Researcher: The target is a phosphohydrolase from Actinomycetota: MAQRGELERGLPDRILEQFGHLRDDYGGFPVDRLEHSLQTATRAERDGRDDEYVLCALVHDIGDPLTPYNHPDVAAAILKPFVSEANHWMVEKHGIFQGYYFWHHLGMDRNTRDMFAGHGFYDRTEEFCAEYDGPAFDPSYDSNPLDHYLPLIREVFGTSPWKPEPPGQAP

The starting binder is a nanobody: DVQLVESGGGVVQPGGSLRLSCVASGYTFSDYNFGWYRQAPGKEREKVAHILSTGFAIYADSAKGRFTISRDESKNTVYLQMNSLRPEDTAAYYCRAVGQFDVPEYWGQGTLVTVSS

This is the structural model for those sequences.
């Protein structure tokens, strides 16, 4: 019989491997995507955010070698079994909220996030982008190294994430 | 470079009020998000409130309902109105400026708030 436990146990190492693919991928920014991910997590951690929030900050762009629009859904899907609804939504929508800070320079509507005005997770997602994601391109910032986050990655992705749902609820 | 100077700290009795000011000097006050942080003796620095360039304000749970952050673009000043002060609010209070993209963060030198009878 195939062992689901083997696949689940390998997840932390597969996540770590993806951070390796972000190294040296600048995409026109002053830091590579690995540094951006580390800086976002470091800023959140130093601001006293809890470990789950810091993990979300670390992972939020993990599948983003191509464009910012393609990757919030990927990161959110990876995180969904492991994190709260509030944190999942924050990662899922962060691209739209981040757009407030630069989409107008691209001829796009910076206020697209206004479609979520009044949503219960609006404020936390605005805060994430304004305080942690958007500033995380400073090449002089003293970010924690990836090794600093290994225990967190292993704890979250190495533990069964099963959250109860009725077995008879098909899509 | 951005420089931040806090003022308005002092000694106040429980239940009293103080208004902290953070005067920013630099080229583009309107481009920054600002925050107030505090550090009590022997404790880690913690966020109290922040205000975005849009005027949007967010508060730590310890500050909600008692503190109000605001910004005055004409004076390049950020305020923290602190009401219903408690002894546990005793700390050094610091102003922080955060820009977007590659702009460094800036911190003030702090202003001391003491709440005691």
């Amino acid at each position: 019989m195939a062992q689901r436990g083997e696949l689940e146990r390998g997840l932390p190492d597969r996540i770590l491997e993806q951070f390796g693919h972000l190294r040296d991928d600048y995409g026109g920014f002053p830091v590579d995507r690995l540094e951006h991910s580390l800086q976002t997590a470091t800023r959140a951690e130093r601001d006293g955010r809890d470990d789950e929030y810091v993990l979300c900050a670390l992972v939020h762009d993990i599948g983003d070698p191509l464009t910012p629009y393609n990757h919030p859904d990927v990161a959110a899907a990876i995180l969904k079994p492991f994190v709260s609804e509030a944190n999942h939504w924050m990662v899922e929508k962060h691209g739209i909220f981040q757009g407030y800070y630069f989409w107008h320079h691209l001829g796009m509507d910076r206020n697209t996030r206004d479609m979520f005005a009044g949503h219960g997770f609006y404020d936390r997602t605005e805060e994430f982008c304004a305080e942690y994601d958007g500033p995380a391109f400073d090449p002089s910032y003293d970010s924690n190294p990836l090794d600093h986050y290994l225990p967190l990655i292993r704890e979250v992705f190495g533990t069964s994430p099963w959250k109860p749902e009725p077995p008879g609820q098909a899509p | 470079d951005v420089q931040l100077v806090e003022s308005g700290g002092g000694v106040v009795q429980p239940g009293g009020s103080l208004r902290l000011s953070c005067v920013a000097s630099g080229y583009t006050f309107s481009d920054y998000n600002f925050g107030w942080y505090r550090q009590a003796p022997g404790k880690e620095r913690e966020k109290v409130a922040h205000i975005l360039s849009t005027g949007f304000a967010i508060y730590a749970d310890s500050a909600k309902g008692r503190f109000t952050i605001s910004r005055d673009e004409s004076k390049n000043t950020v305020y923290l109105q602190m009401n219903s002060l408690r002894p546990e609010d005793t700390a050094a209070y610091y102003c922080r400026a955060v820009g977007q993209f590659d702009v460094p963060e800036y911190w003030g030198q702090g202003t001391l708030v003491t709440v005691s009878s």

Where do they meet?

Modeller: Every structure here is computed, and every effect on binding is a prediction from the modelled interface, not a measurement. Residues are numbered sequentially along each chain, not by an antibody scheme.

One side of the site is helical and acidic. The binder's CDR2 lies along target D123, E126, E127 and E131, while its framework residues Y37 and K47 meet target D47. On the other side, CDR3 reaches target loops bearing F29, P30, G134, P135 and F137.

Researcher: How would you categorise the first step, R96T with F101M in the binder?

Modeller: Strongly affinity-reducing, by prediction. In the starting CDR3, R96 forms a salt bridge with target E131, despite lying near target R43. F101 rests against target F29, P30 and F137, and its backbone hydrogen-bonds to those of target G134 and F137. The variant has no reliable pose. Losing the salt bridge may contribute, but neither replacement is isolated. The starting design remains the current lead.

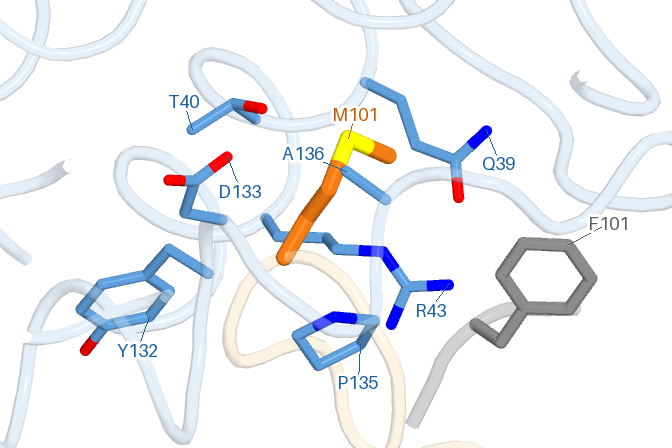
F101M is overlaid on the earlier pose near target R43, Y132 and P135, with the old side chain gray, the new one orange and target residues blue. Each close-up shows one of several predicted models, with close polar atoms joined by dashes; a bond that most other predictions lack is treated as absent in the text.

Researcher: Does P104N improve complementarity with the target?

Modeller: No, predicted binding worsens greatly, so proline stays. This CDR3 residue only grazes target D138, yet the variant cannot be placed with confidence. So faint a contact doesn't explain the loss. Proline restricts the backbone, and may help hold the loop in shape.

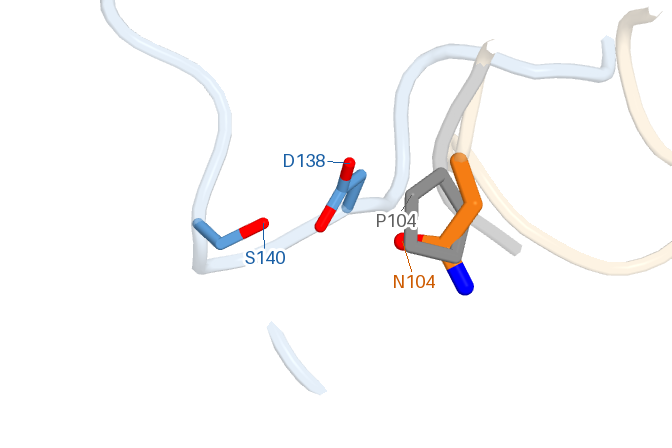
P104N is overlaid on the earlier pose beside target D138 and S140.

Researcher: If we make I58L and V98H, do we lose affinity?

Modeller: No, we are predicted to gain it, and both enter the current lead. In CDR2, leucine lies against target E127 as isoleucine did. In CDR3, histidine keeps valine's contact with target P135 and adds packing and a hydrogen bond to target E131, which also gains a salt bridge from binder K47. A polar ring plausibly suits this acidic edge better than valine, though the credit belongs to the pair.

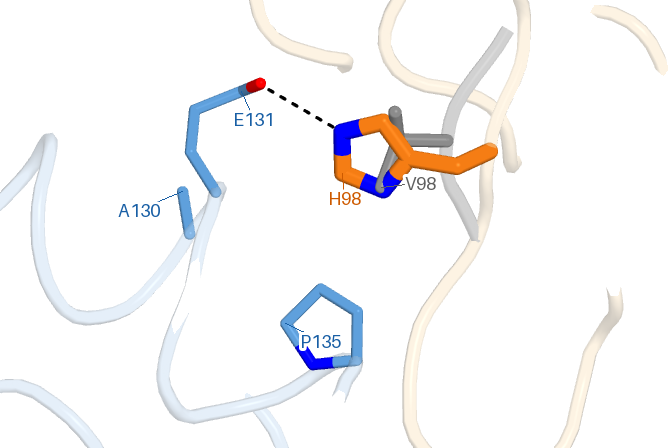
V98H is shown with target A130, E131 and P135.

Researcher: Is it fair to say that F101Y outperforms the current lead?

Modeller: No, it is predicted to underperform, and phenylalanine stays. Either ring sits against target F29, F102 and F137, but tyrosine keeps only the backbone hydrogen bond to target G134, losing that to F137. Accommodating the hydroxyl may shift the binder's backbone.

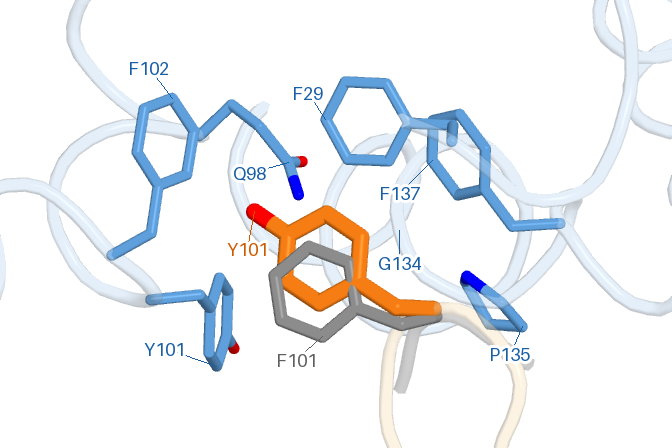
Binder F101Y is shown among target F29, F102, G134 and F137.

Researcher: Would one anticipate weaker binding from D102Y?

Modeller: Yes, weaker binding is expected, so it is dropped. The CDR3 aspartate touches target P30, and tyrosine reaches target F137 as well. Elsewhere, binder T54 loses contact with target Y100, and binder Q100 with target P135, although binder K47 escapes the like charge of target R49. The larger ring may gain local contact at the expense of the wider fit.

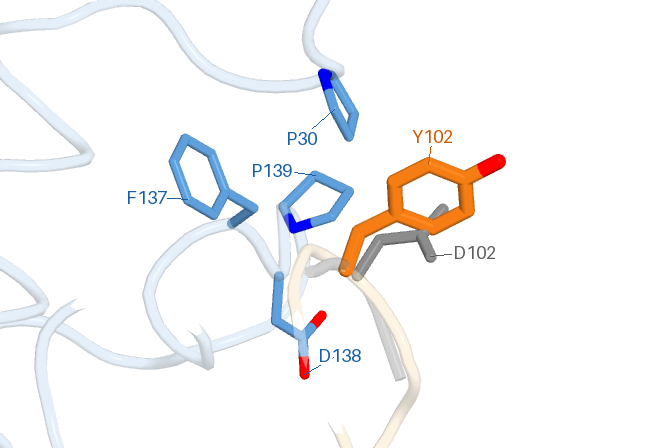
D102Y is shown beside target P30, F137, D138 and P139.

Researcher: Are F56S and Q100A together affinity-enhancing, reducing or neutral?

Modeller: Affinity-reducing in the prediction, and neither is kept. Binder F56 lay against target E126, whereas serine just brushes target D123. Binder Q100 contacted target Y101, G134 and P135 and hydrogen-bonded to the backbone of A130, whereas alanine scarcely reaches target Y101. Binder N33 also loses its bond to A130. New polar contacts form, including binder H98 to that same backbone, but apparently cannot offset shrinking both side chains.

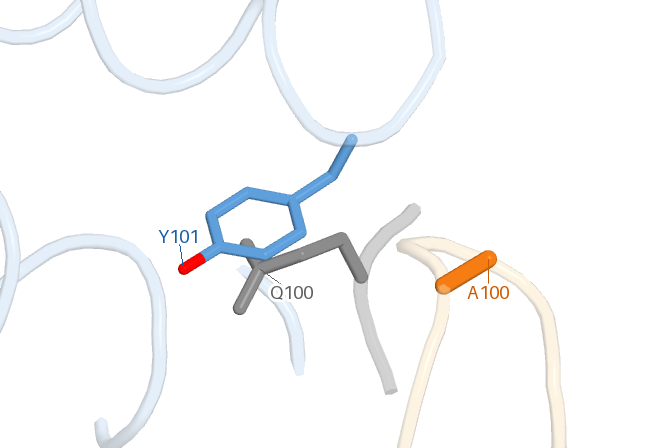
Q100A is shown beside target Y101, with the old binder overlaid on the new pose.

Researcher: Do F101T and E105M make a better fit?

Modeller: No, modelled binding is far worse, and the current lead stands. Threonine is too small to reproduce the phenyl ring's packing against target F29, F102 and F137. Binder E105, also in CDR3, only skimmed target R43, D138 and Y141. Losing the ring is a plausible cause, but two replacements and no dependable pose leave that uncertain.

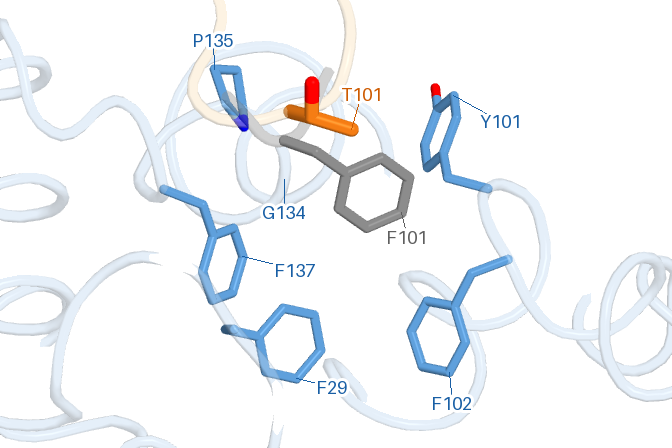
F101T is overlaid on the earlier pose among target F29, Y101, F102 and F137.

Researcher: Would D31E with F56K cost us affinity?

Modeller: No, predicted affinity rises greatly, and both are carried forward. Position 31 in CDR1 makes no lasting target contact either way. At 56, a phenyl ring resting on target E126 becomes a lysine forming salt bridges with target D123 and E126. A flexible, positive side chain suits those neighbouring carboxylates and is the likelier explanation, though D31E could contribute.

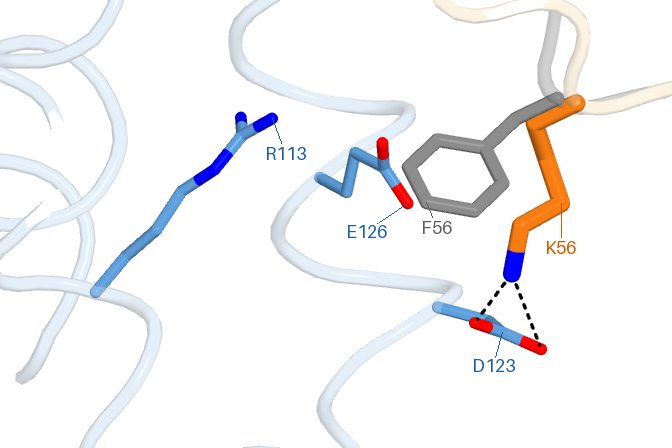
F56K is shown with target R113, D123 and E126.

Researcher: Can we say that L52K with F101Y outperforms this current lead?

Modeller: No, it falls far short in predicted binding and is set aside. Binder L52 lay against target E126, A130 and E131, and the variant has no trustworthy pose. Lysine may fit poorly where leucine packs, even with acids nearby. But F101Y was already unfavourable alone, so lysine's share is unclear.

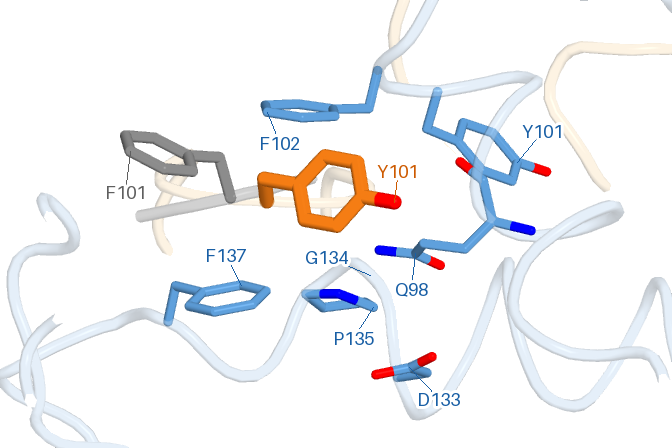
Binder F101Y is overlaid on the earlier pose near target Q98, Y101, F102 and F137.

Researcher: Should we expect K56S with G99D to bind less well?

Modeller: Yes, much weaker binding is expected, and neither is adopted. No pose is convincing. Serine cannot make lysine's salt bridges to target D123 and E126. Binder G99 only brushed target P135, but aspartate there could constrain CDR3 and brings negative charge toward an acidic site. Either replacement might be responsible.

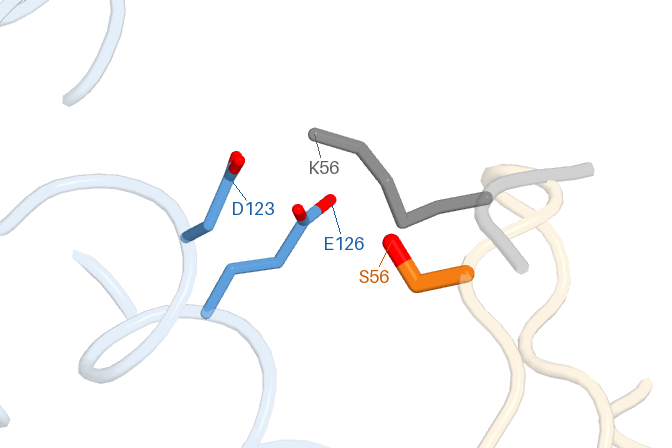
K56S is shown with target D123 and E126.

Researcher: Which category fits N33Q with D102F?

Modeller: Strongly affinity-reducing, as computed, so the current lead is unchanged. In CDR1, N33 hydrogen-bonded to target E131 and the backbone of A130. Glutamine keeps only the latter bond, while pressing against A130. Binder F102 adds target F29 to the existing P30 contact. Meanwhile binder H50 trades its hold on target E127 for a hydrogen bond to E131, and binder L52 loses contact with E131. The extra bulk may unsettle the fit along the helix.

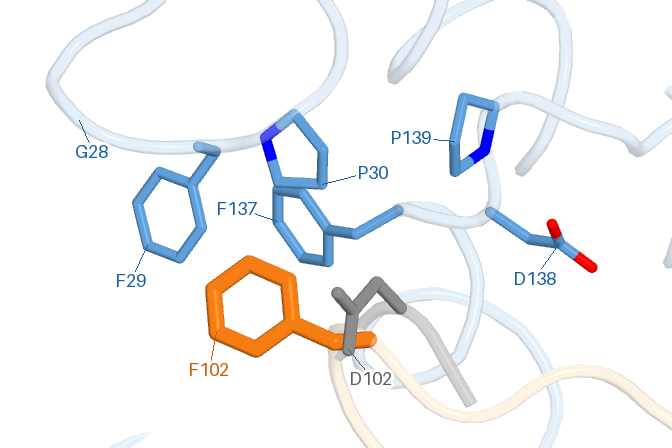
Binder D102F is shown near target F29, P30 and F137.

Researcher: Does L58F improve complementarity?

Modeller: Yes, predicted binding improves, and this becomes the current lead. Leucine touched target E127, while phenylalanine spans both D123 and E127. This replacement stands alone, so the gain is its own. The broad ring probably covers more of the carbon portions of those acidic side chains.

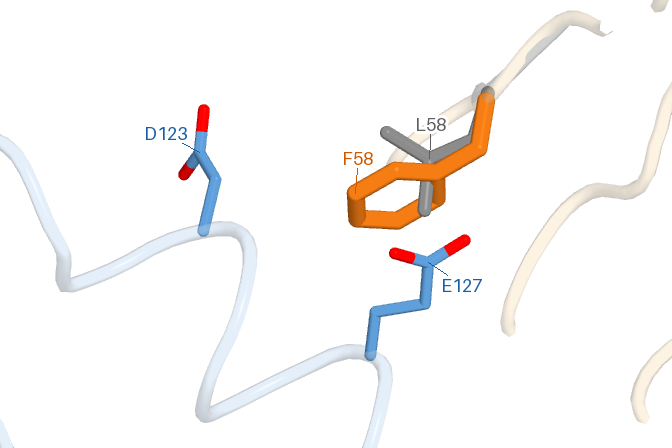
L58F is shown with target D123 and E127.

Researcher: If we make F58S and P104V, does affinity fall?

Modeller: Yes, predicted affinity falls steeply, and both are discarded. Serine removes the ring covering target D123 and E127, and valine replaces a proline that only grazed target D138 and S140. Without a reliable pose, lost packing and altered loop shape are both just possibilities.

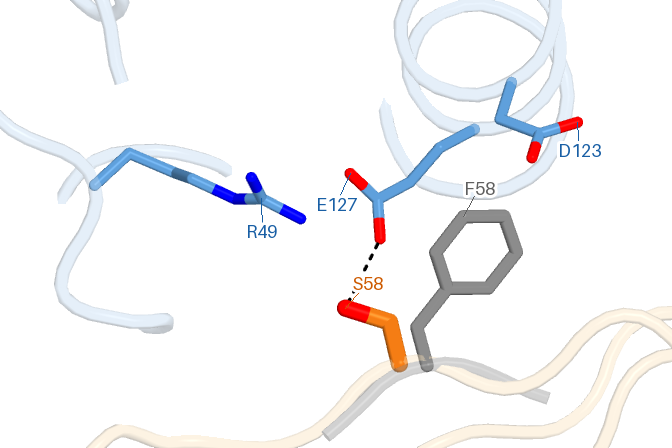
F58S is shown near target R49, D123 and E127.

Researcher: Does D102Y with P104L outperform the current lead?

Modeller: No, it is predicted to bind less well and is not kept. Tyrosine retains the contact with target P30 and hydrogen-bonds to the backbone of target G28. Leucine, like proline, hardly reaches target D138. Polar contacts appear elsewhere, but binder H98 and Q100 both come away from target P135, and binder N33 loses its bond to target E131. This suggests that CDR3 sits less snugly.

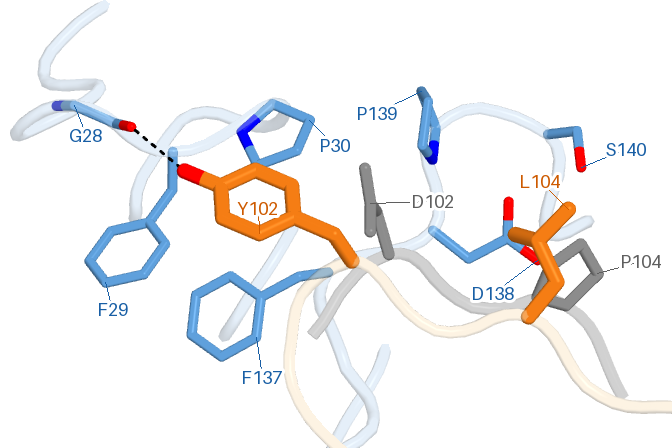
D102Y and P104L are shown with target G28, P30, D138 and S140.

Researcher: Would one anticipate weaker binding from H98K with F101M?

Modeller: No, comparable binding is expected, and the current lead stays. Lysine keeps histidine's packing against target E131 and P135 and forms a salt bridge with E131, but sits near the positive target R43. Methionine preserves both backbone hydrogen bonds and the contacts with target F29, F102 and F137, exchanging target Y101 for P30. A flexible hydrophobic chain can apparently stand in for the ring here, although opposing effects of the two replacements could cancel.

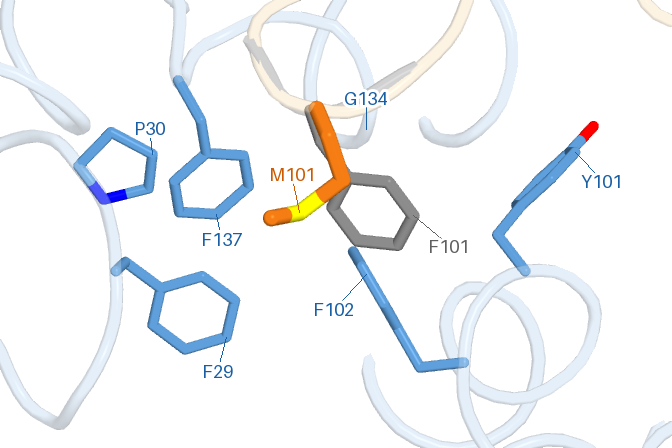
Binder F101M is shown among target F29, P30, Y101, F102 and F137.

Researcher: How would you categorise L52R with F101Y?

Modeller: Strongly affinity-reducing in the prediction, so neither is retained. Arginine forms a salt bridge with target E126 and touches E127, but gives up leucine's packing against target A130 and E131. Tyrosine gains a hydrogen bond to target Q98 yet again loses the backbone bond to target F137. Binder N33, Y37 and H50 also lose contacts. The new polar links seem not to repay the disturbed fit.

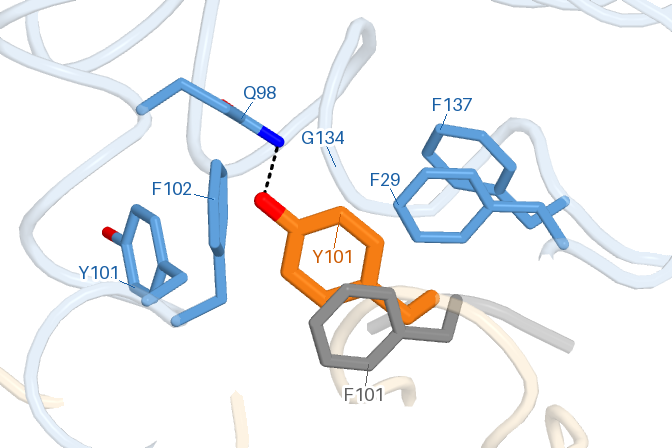
Binder F101Y is shown with target F29, Q98, G134 and F137.

Researcher: Which design comes out best overall?

Modeller: The one carrying D31E, F56K, I58F and V98H relative to the start. It is predicted to bind far better, and its interface is modelled with confidence: DVQLVESGGGVVQPGGSLRLSCVASGYTFSEYNFGWYRQAPGKEREKVAHILSTGKAFYADSAKGRFTISRDESKNTVYLQMNSLRPEDTAAYYCRAHGQFDVPEYWGQGTLVTVSS

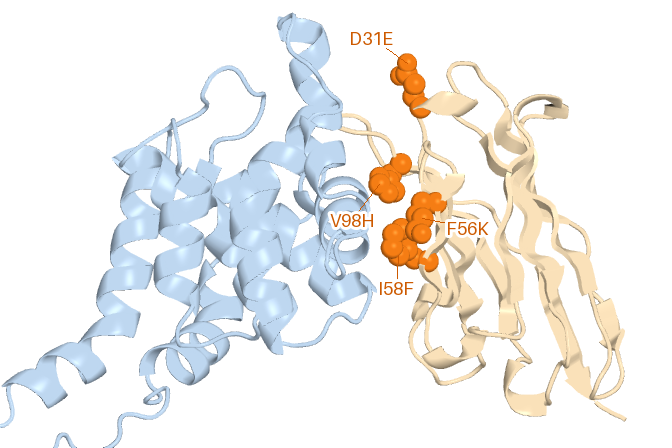
The whole final complex is shown with the target pale blue, the binder pale orange and the side chains that differ from the start as orange spheres.

Researcher: What does this target want from a binder?

Modeller: Along the acidic helix, the predictions favor a positive side chain at binder 56 beside target D123, an aromatic ring at 58 over target D123 and E127, and a hydrogen-bond donor at 98, histidine or perhaps lysine, facing target E131. Binder N33, H50 and R96 complete that polar network, L52 supplies packing, and Y37 and K47 hold target D47.

At the loops, they favor a sizeable hydrophobic residue at binder 101, phenylalanine or possibly methionine, that preserves both backbone bonds to target G134 and F137. They also favor keeping binder Q100, D102 and P104.

The clearest things to avoid in the binder are tyrosine at 101 or 102 and asparagine at 104. Positive charge at 52, serine at 56 or 58, and other replacements of P104 also fare poorly, though only ever alongside a second change. In these predictions, an added contact seldom helps when existing packing or hydrogen bonds are lost with it.